# Mutating a minibinder against sarcosine oxidase subunit gamma

The target was the gamma subunit of sarcosine oxidase from Alphaproteobacteria, or possibly one domain of it. The binding site was a largely helical surface where hydrophobic side chains lay among lysines.

Target sequence: MILKENYYVDKSKVTTPLNGFSKNIGDVFLKEILFEIYCISVPKNMEKNSIITLKKILNINPPNIGKSVLNKEKSIRLIKNSSDQYFILFSIDFKNISKIITMLEKSFYITEQSDAWACIDISGSQTHSCLERICTLDLSNSAYEINSATRTLMEHLNVFVIKVTEENFILMSASSSALSFLEAIQTSAENIM

Starting sequence of the 63-residue minibinder: SDDAFQDFLRSLITDDLTPEEIRNNLSVVRMFHELDEGFGILSDEDRALVERAIAALEEKAAQ

Computed backbone of the complex, before any changes:
């Protein structure tokens, strides 16, 4: 049995940035969610080819900038960050990621970024009230459609905000500031109870 | 879809391609051929179209 003071004795086990955080605060439901995350960059003058290649390999019609698309199985989310950059989020239990990445490496510059990001799933009837206090982006249903995925500031941190449903978002922040980000969300949720 | 991929392949083969365009288009279709050889990603119909596109572009390159 490991005593609390000696948690660092065993370093063989990989931990997640938020240690599996899960908490309901009123009608705001927060949990850490895990993805395998890759950033892919389109080589110069290969924009048309990149669209066809992504369609063929991922079976996804690539989205416009600031949007995302799920594949049919909902196991892959493709996000267009800019004119030449995408994120690919694989469900943590997705099989054969290495095969897909090997295929994509023929056409794209790729970096694995799973450890660079902490992802928070926020849901519940008070999600909008919680986020509006800390977010500069208008996330209302009329201004931010489902599958929108853009970078914005939340409490002075750069965060990707993915709208999954009208009352469900995935928030991606840098792992290095993930605990501070989570604390800001919790404080907002507590203040609206 | 098969239709979008086939339309894309046809767009790479026109009568007025420059030598640079021929080289670039060959690189693209050969990449799909290589992916199919390694990973089996093409249907029989799409594979045949890729092979025909390579042959057509190689003929243009030889002119």
């Amino acid at each position: 049995m490991i005593l609390k003071e000696n948690y660092y004795v065993d370093k063989s086990k990989v931990t997640t940035p938020l240690n599996g955080f899960s908490k309901n605060i009123g009608d705001v439901f927060l949990k850490e969610i895990l993805f395998e995350i890759y950033c892919i960059s389109v080589p110069k003058n290969m924009e048309k080819n990149s669209i066809i290649t992504l369609k063929k390999i991922l079976n996804i019609n690539p989205p416009n900038i600031g949007k995302s698309v799920l594949n049919k199985e909902k196991s892959i989310r493709l996000i267009k960050n800019s004119s030449d950059q995408y994120f690919i989020l694989f469900s943590i239990d997705f099989k054969n990621i290495s095969k897909i990445i090997t295929m994509l490496e023929k056409s794209f510059y790729i970096t694995e970024q799973s450890d660079a990001w902490a992802c928070i799933d926020i849901s519940g009837s008070q999600t909008h009230s919680c986020l509006e206090r800390i977010c500069t982006l208008d996330l209302s249903n009329s201004a931010y459609e489902i599958n929108s995925a853009t970078r914005t500031l939340m409490e002075h941190l750069n965060v990707f905000v993915i709208k999954v449903t009208e009352e469900n978002f995935i928030l991606m922040s840098a792992s290095s500031s993930a605990l501070s980000f989570l604390e800001a969300i919790q404080t907002s949720a507590e203040n609206i109870m | 879809s098969d239709d979008a991929f086939q339309d894309f392949l046809r767009s790479l083969i026109t009568d007025d391609l420059t030598p640079e365009e021929i080289r670039n288009n060959l690189s693209v279709v050969r990449m799909f051929h290589e992916l199919d050889e390694g990973f089996g990603i093409l249907s029989d119909e799409d594979r045949a179209l890729v092979e025909r596109a390579i042959a057509a572009l190689e003929e243009k390159a030889a002119q």

All structures and binding effects were computed by a model, not measured.

At the start, the binder's first helix rested against target Ile52 and Lys56. Its second met target Asn49, Thr53, Lys99, Thr102, Met103 and Lys106, and its third formed a salt bridge with Lys56. Each round mutated the working design, meaning the best so far, and was judged against it.

## Round 1: L35S/F39E

L35S/F39E was a large predicted loss for binding. In helix 2, binder Leu35 had covered target Met103 and Lys106, while binder Phe39 lay against Lys99, Thr102 and Met103. The variant had no reliable placement, probably because serine and glutamate suit a hydrophobic patch poorly. The starting design stayed.

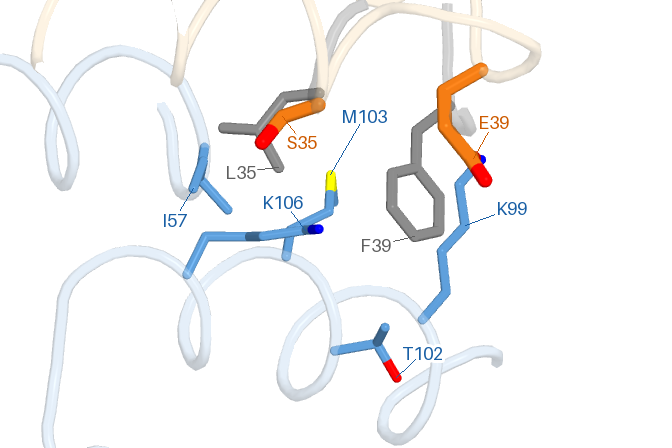
L35S/F39E overlaid on the earlier pose, with old side chains gray, new ones orange, and target Ile57, Lys99, Thr102, Met103 and Lys106 blue. Each close-up shows one of several predicted models, with close polar atoms joined by dashes; some don't hold up in repeat predictions, and the text doesn't count them.

## Round 2: F8W/D46E

With F8W/D46E, binding was expected to be better. Binder Trp8 in helix 1 kept the contact with target Ile52, and Glu46 in helix 3 kept the salt bridge to target Lys56. Elsewhere, binder Asn24 gained contact with target Met46, and binder Leu35 lost target Lys106. The broader ring or the longer acid may have helped, and both were carried forward.

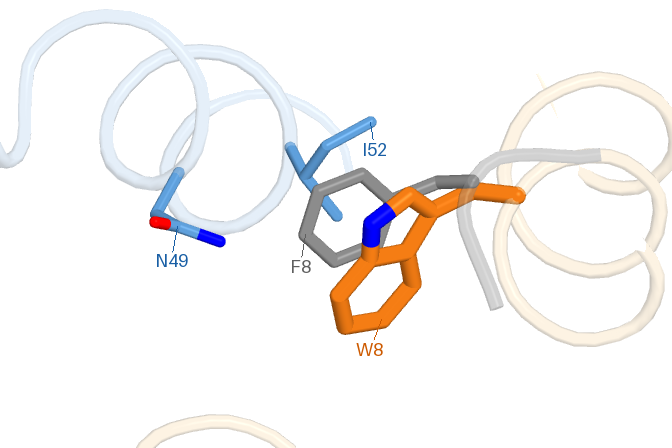
F8W beside target Asn49 and Ile52.

## Round 3: F5K/F39H

The model suggested that F5K/F39H left affinity far lower. Binder Phe5 in helix 1 had leaned on target Ile52 and Lys56, and binder Phe39 on target Lys99 and Met103. No convincing bound arrangement remained, and the pair was dropped. Both mutations reduced hydrophobicity, and the new lysine may also have repelled target Lys56.

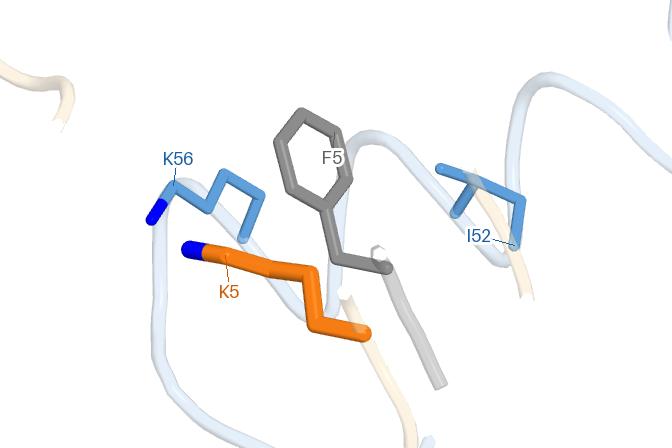
F5K overlaid on the earlier pose, with target Ile52 and Lys56.

## Round 4: W8Y/F39H

W8Y/F39H weakened modelled binding and was set aside. Binder Tyr8 touched target Lys48 as well as Ile52, and binder His39 still met target Lys99 and Met103. However, binder Asn24 and Phe32 lost their respective contacts with target Met46 and Lys56. A replacement ring can keep its own partners while the wider interface suffers.

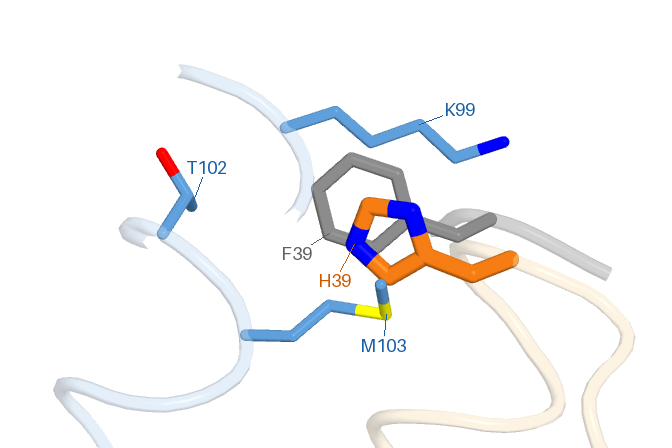
F39H with target Lys99, Thr102 and Met103.

## Round 5: F32N/F39Q

Judged against the working design, F32N/F39Q conferred greatly diminished predicted binding. Binder Phe32 in helix 2 had pressed against target Thr53 and Lys56, and binder Phe39 against target Lys99 and Met103. With amides replacing both rings, the binder could not be placed reliably, plausibly because too little nonpolar surface remained to bury. Neither mutation was kept.

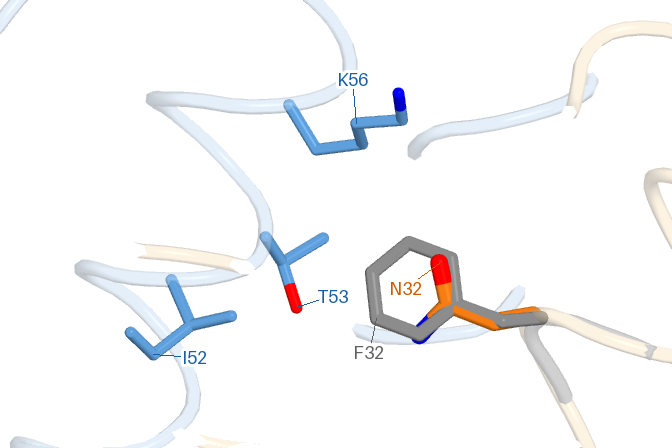
F32N overlaid on the earlier pose, with target Ile52, Thr53 and Lys56.

## Round 6: I41E

For the I41E variant, computed affinity declined sharply. Ile41, in a binder loop, had only grazed target Lys56 and Met103, yet glutamate there left the binding mode uncertain. A charge beside the hydrophobic patch may have been costly even with a lysine nearby. Isoleucine stayed.

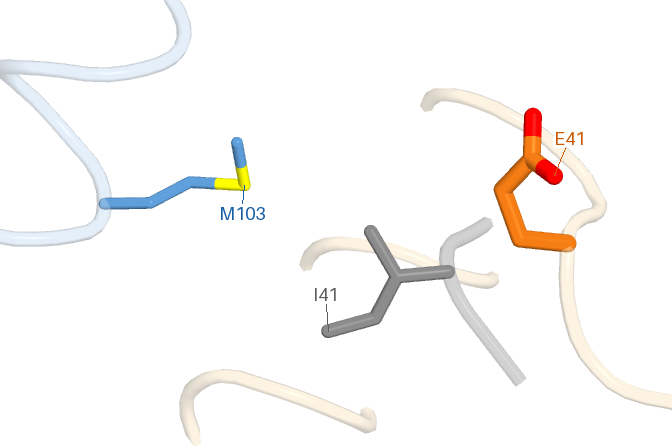
I41E near target Met103.

## Round 7: I41Q

I41Q was a heavy loss for predicted binding and was discarded. The light contacts of binder Ile41 with target Lys56 and Met103 again gave way to an uncertain placement. Since glutamine is neutral, charge alone could not explain both results. More likely, the loop needed isoleucine's hydrophobic bulk.

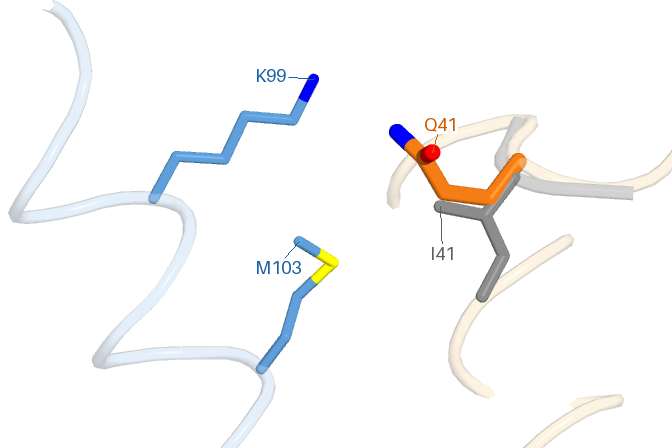
I41Q overlaid on the earlier pose, with target Lys99 and Met103.

## Round 8: G38Q

Once G38Q was made, binding was predicted to be better. Binder Gly38 in helix 2 had no lasting target contact, whereas glutamine brushed target Lys106, and binder Leu35 regained its contact with that lysine. Glutamine also favors helices more than glycine does, so it may have steadied this segment. G38Q joined the working design.

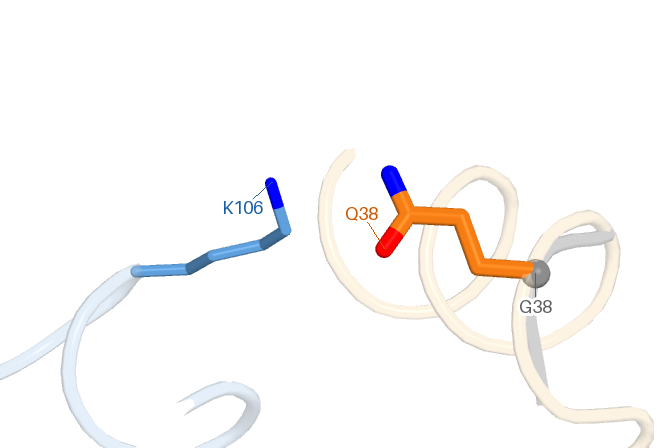
G38Q near target Lys106.

## Round 9: L12N

The model put affinity higher after L12N, which was carried forward. Neither leucine nor asparagine at this position in the binder's first helix touched the target consistently, so the contacts did not explain the gain.

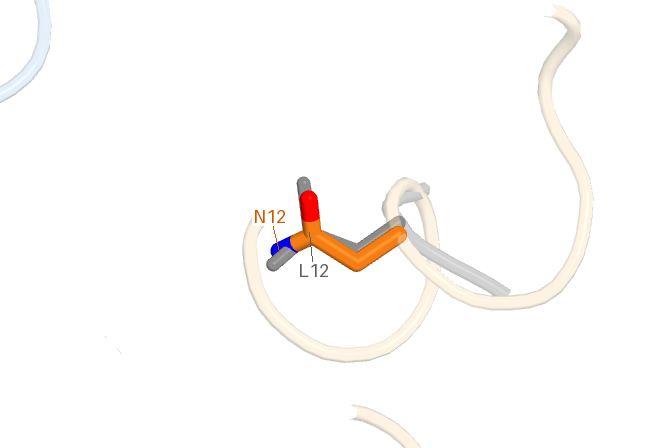
L12N, with no target residue close enough to draw.

## Round 10: E20I/E46D

What E20I/E46D did to predicted binding was weaken it. Binder Glu20 in helix 2 had been hydrogen-bonded to target Asn45, a bond that isoleucine's side chain cannot make. Binder Asp46 preserved the salt bridge to target Lys56. The lost bond was a plausible cause, though the shorter acid could also have mattered. Both glutamates stayed.

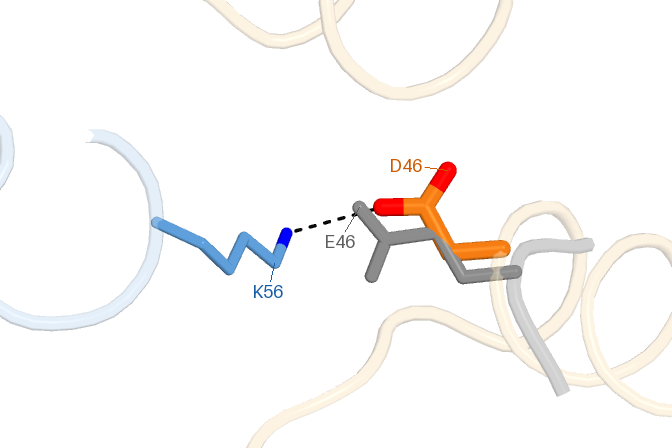
E46D with target Lys56.

## Round 11: V29A

Relative to the working design, V29A gave much poorer modelled binding and was rejected. Neither side chain at this helix 2 position engaged the target steadily, but binder Asn24 lost its hydrogen bond to the backbone of target Asn45. Valine may have supported the internal packing that positioned the helix.

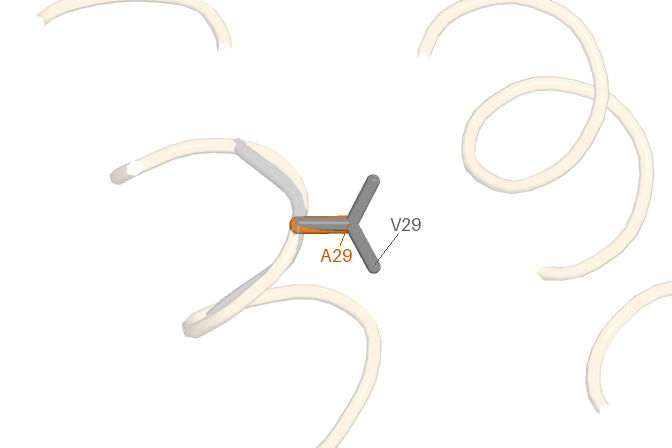
V29A, with the old binder overlaid on the new pose and no target residue near enough to draw.

## Round 12: L42N

For L42N, predicted affinity fell steeply. Both residues at this binder loop position only skimmed target Lys56, and the backbone of binder Ile41 even gained a hydrogen bond to that lysine. The contacts did not account for the decline, though leucine may have anchored the loop. It was retained.

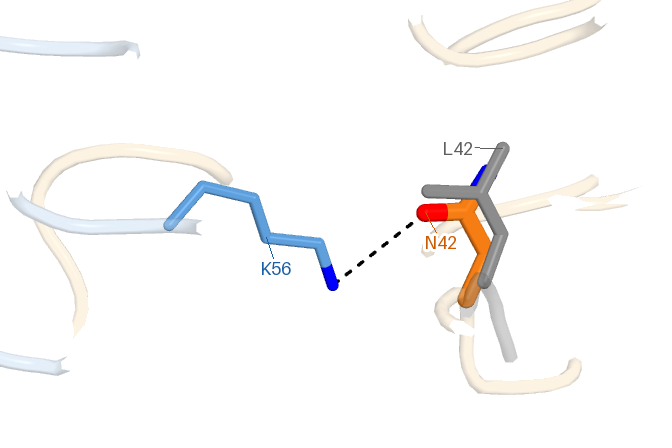
L42N near target Lys56.

## Round 13: E20D/F32Y

E20D/F32Y was a major loss for computed binding. Binder Asp20, shorter than glutamate, no longer bonded to target Asn45. Binder Tyr32 stayed against target Lys56 but exchanged packing on target Thr53 for hydrogen bonds to its side chain and backbone. This round could not separate the two mutations, and neither was kept.

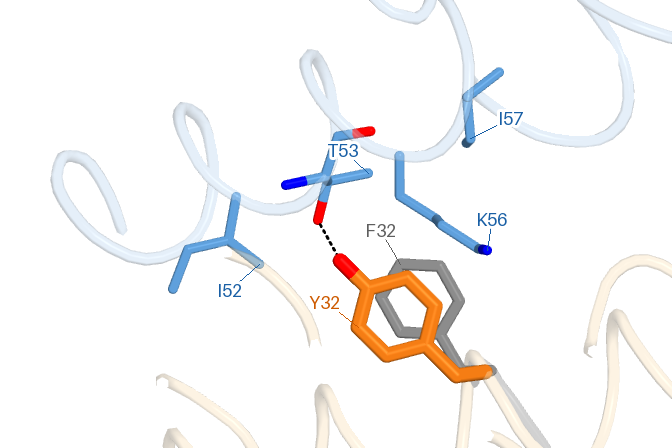
F32Y from the paired mutation, with target Ile52, Thr53, Lys56 and Ile57.

## Round 14: N24L

With N24L, binding was expected to be far poorer. Binder Asn24 in helix 2 had hydrogen-bonded to the backbone of target Asn45 and rested on Met46, both in a target loop. The leucine variant found no dependable pose and was dropped. Leucine is similar in size but lacks the amide, suggesting that this loop needed a polar partner.

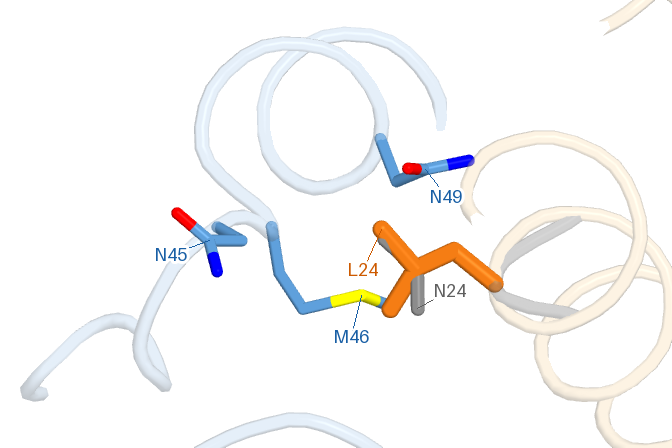
N24L overlaid on the earlier pose, with target Asn45, Met46 and Asn49.

## Round 15: F32Y

According to the model, F32Y alone left affinity much lower, and phenylalanine stayed. Binder Tyr32 again kept target Lys56 and traded packing for hydrogen bonds at target Thr53. Meanwhile, binder Asn24 and Asn25 lost their respective hydrogen bonds to target Asn45 and Asn49. Accommodating the hydroxyl may have shifted helix 2, costing more than the new bonds returned.

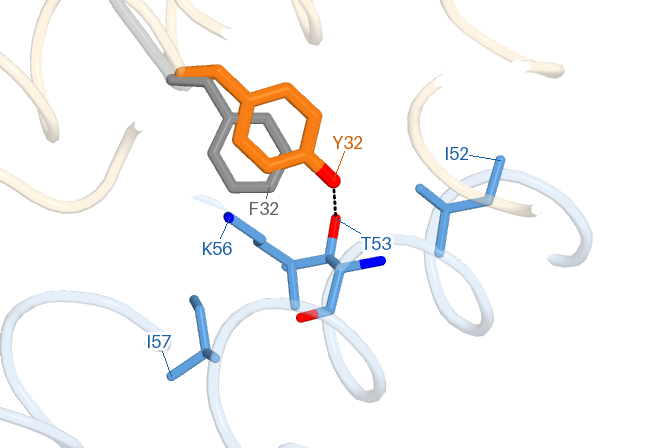
F32Y with target Ile52, Thr53, Lys56 and Ile57.

## The final design and what the target favored

The best design carried F8W/L12N/G38Q/D46E. Its interface was confidently modelled, and its predicted binding was far better than the starting design's.

Final sequence: SDDAFQDWLRSNITDDLTPEEIRNNLSVVRMFHELDEQFGILSDEERALVERAIAALEEKAAQ

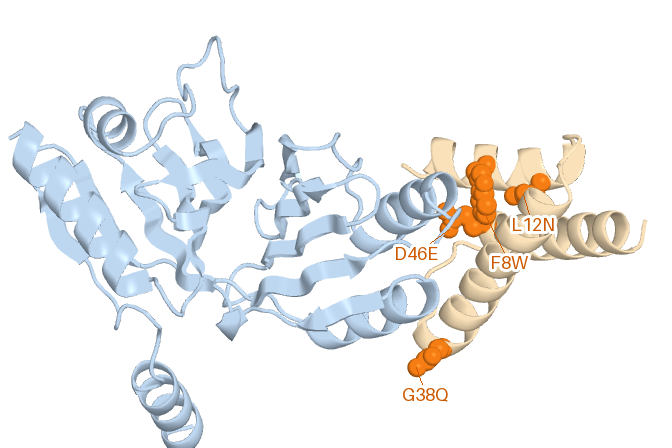
The final complex, with the target pale blue, the binder pale orange and the F8W/L12N/G38Q/D46E side chains as orange spheres.

The predictions favored a hydrophobic center: binder Phe5, Trp8 and Phe32 over target Ile52, Thr53 and Lys56, and binder Leu35 and Phe39 around target Met103. Binder Val28 and Met31 added packing against target Asn49 and Lys106, respectively. Every variant that made this center more polar fared worse, although only position 32 was tested alone.

Around that center, they favored matched polar groups: binder Glu20 and Asn24 bonding to target Asn45, binder Asn25 to target Asn49, and binder Glu34 and Glu46 pairing with target Lys106 and Lys56. They also preferred binder Gln38 and, for unclear reasons, Asn12.

The predictions argued against adding a hydroxyl to binder Phe32, replacing Asn24 with leucine, shrinking Val29, or making Ile41 or Leu42 polar. Those last three residues made little or no contact with the target, yet each appeared to support the modelled interface.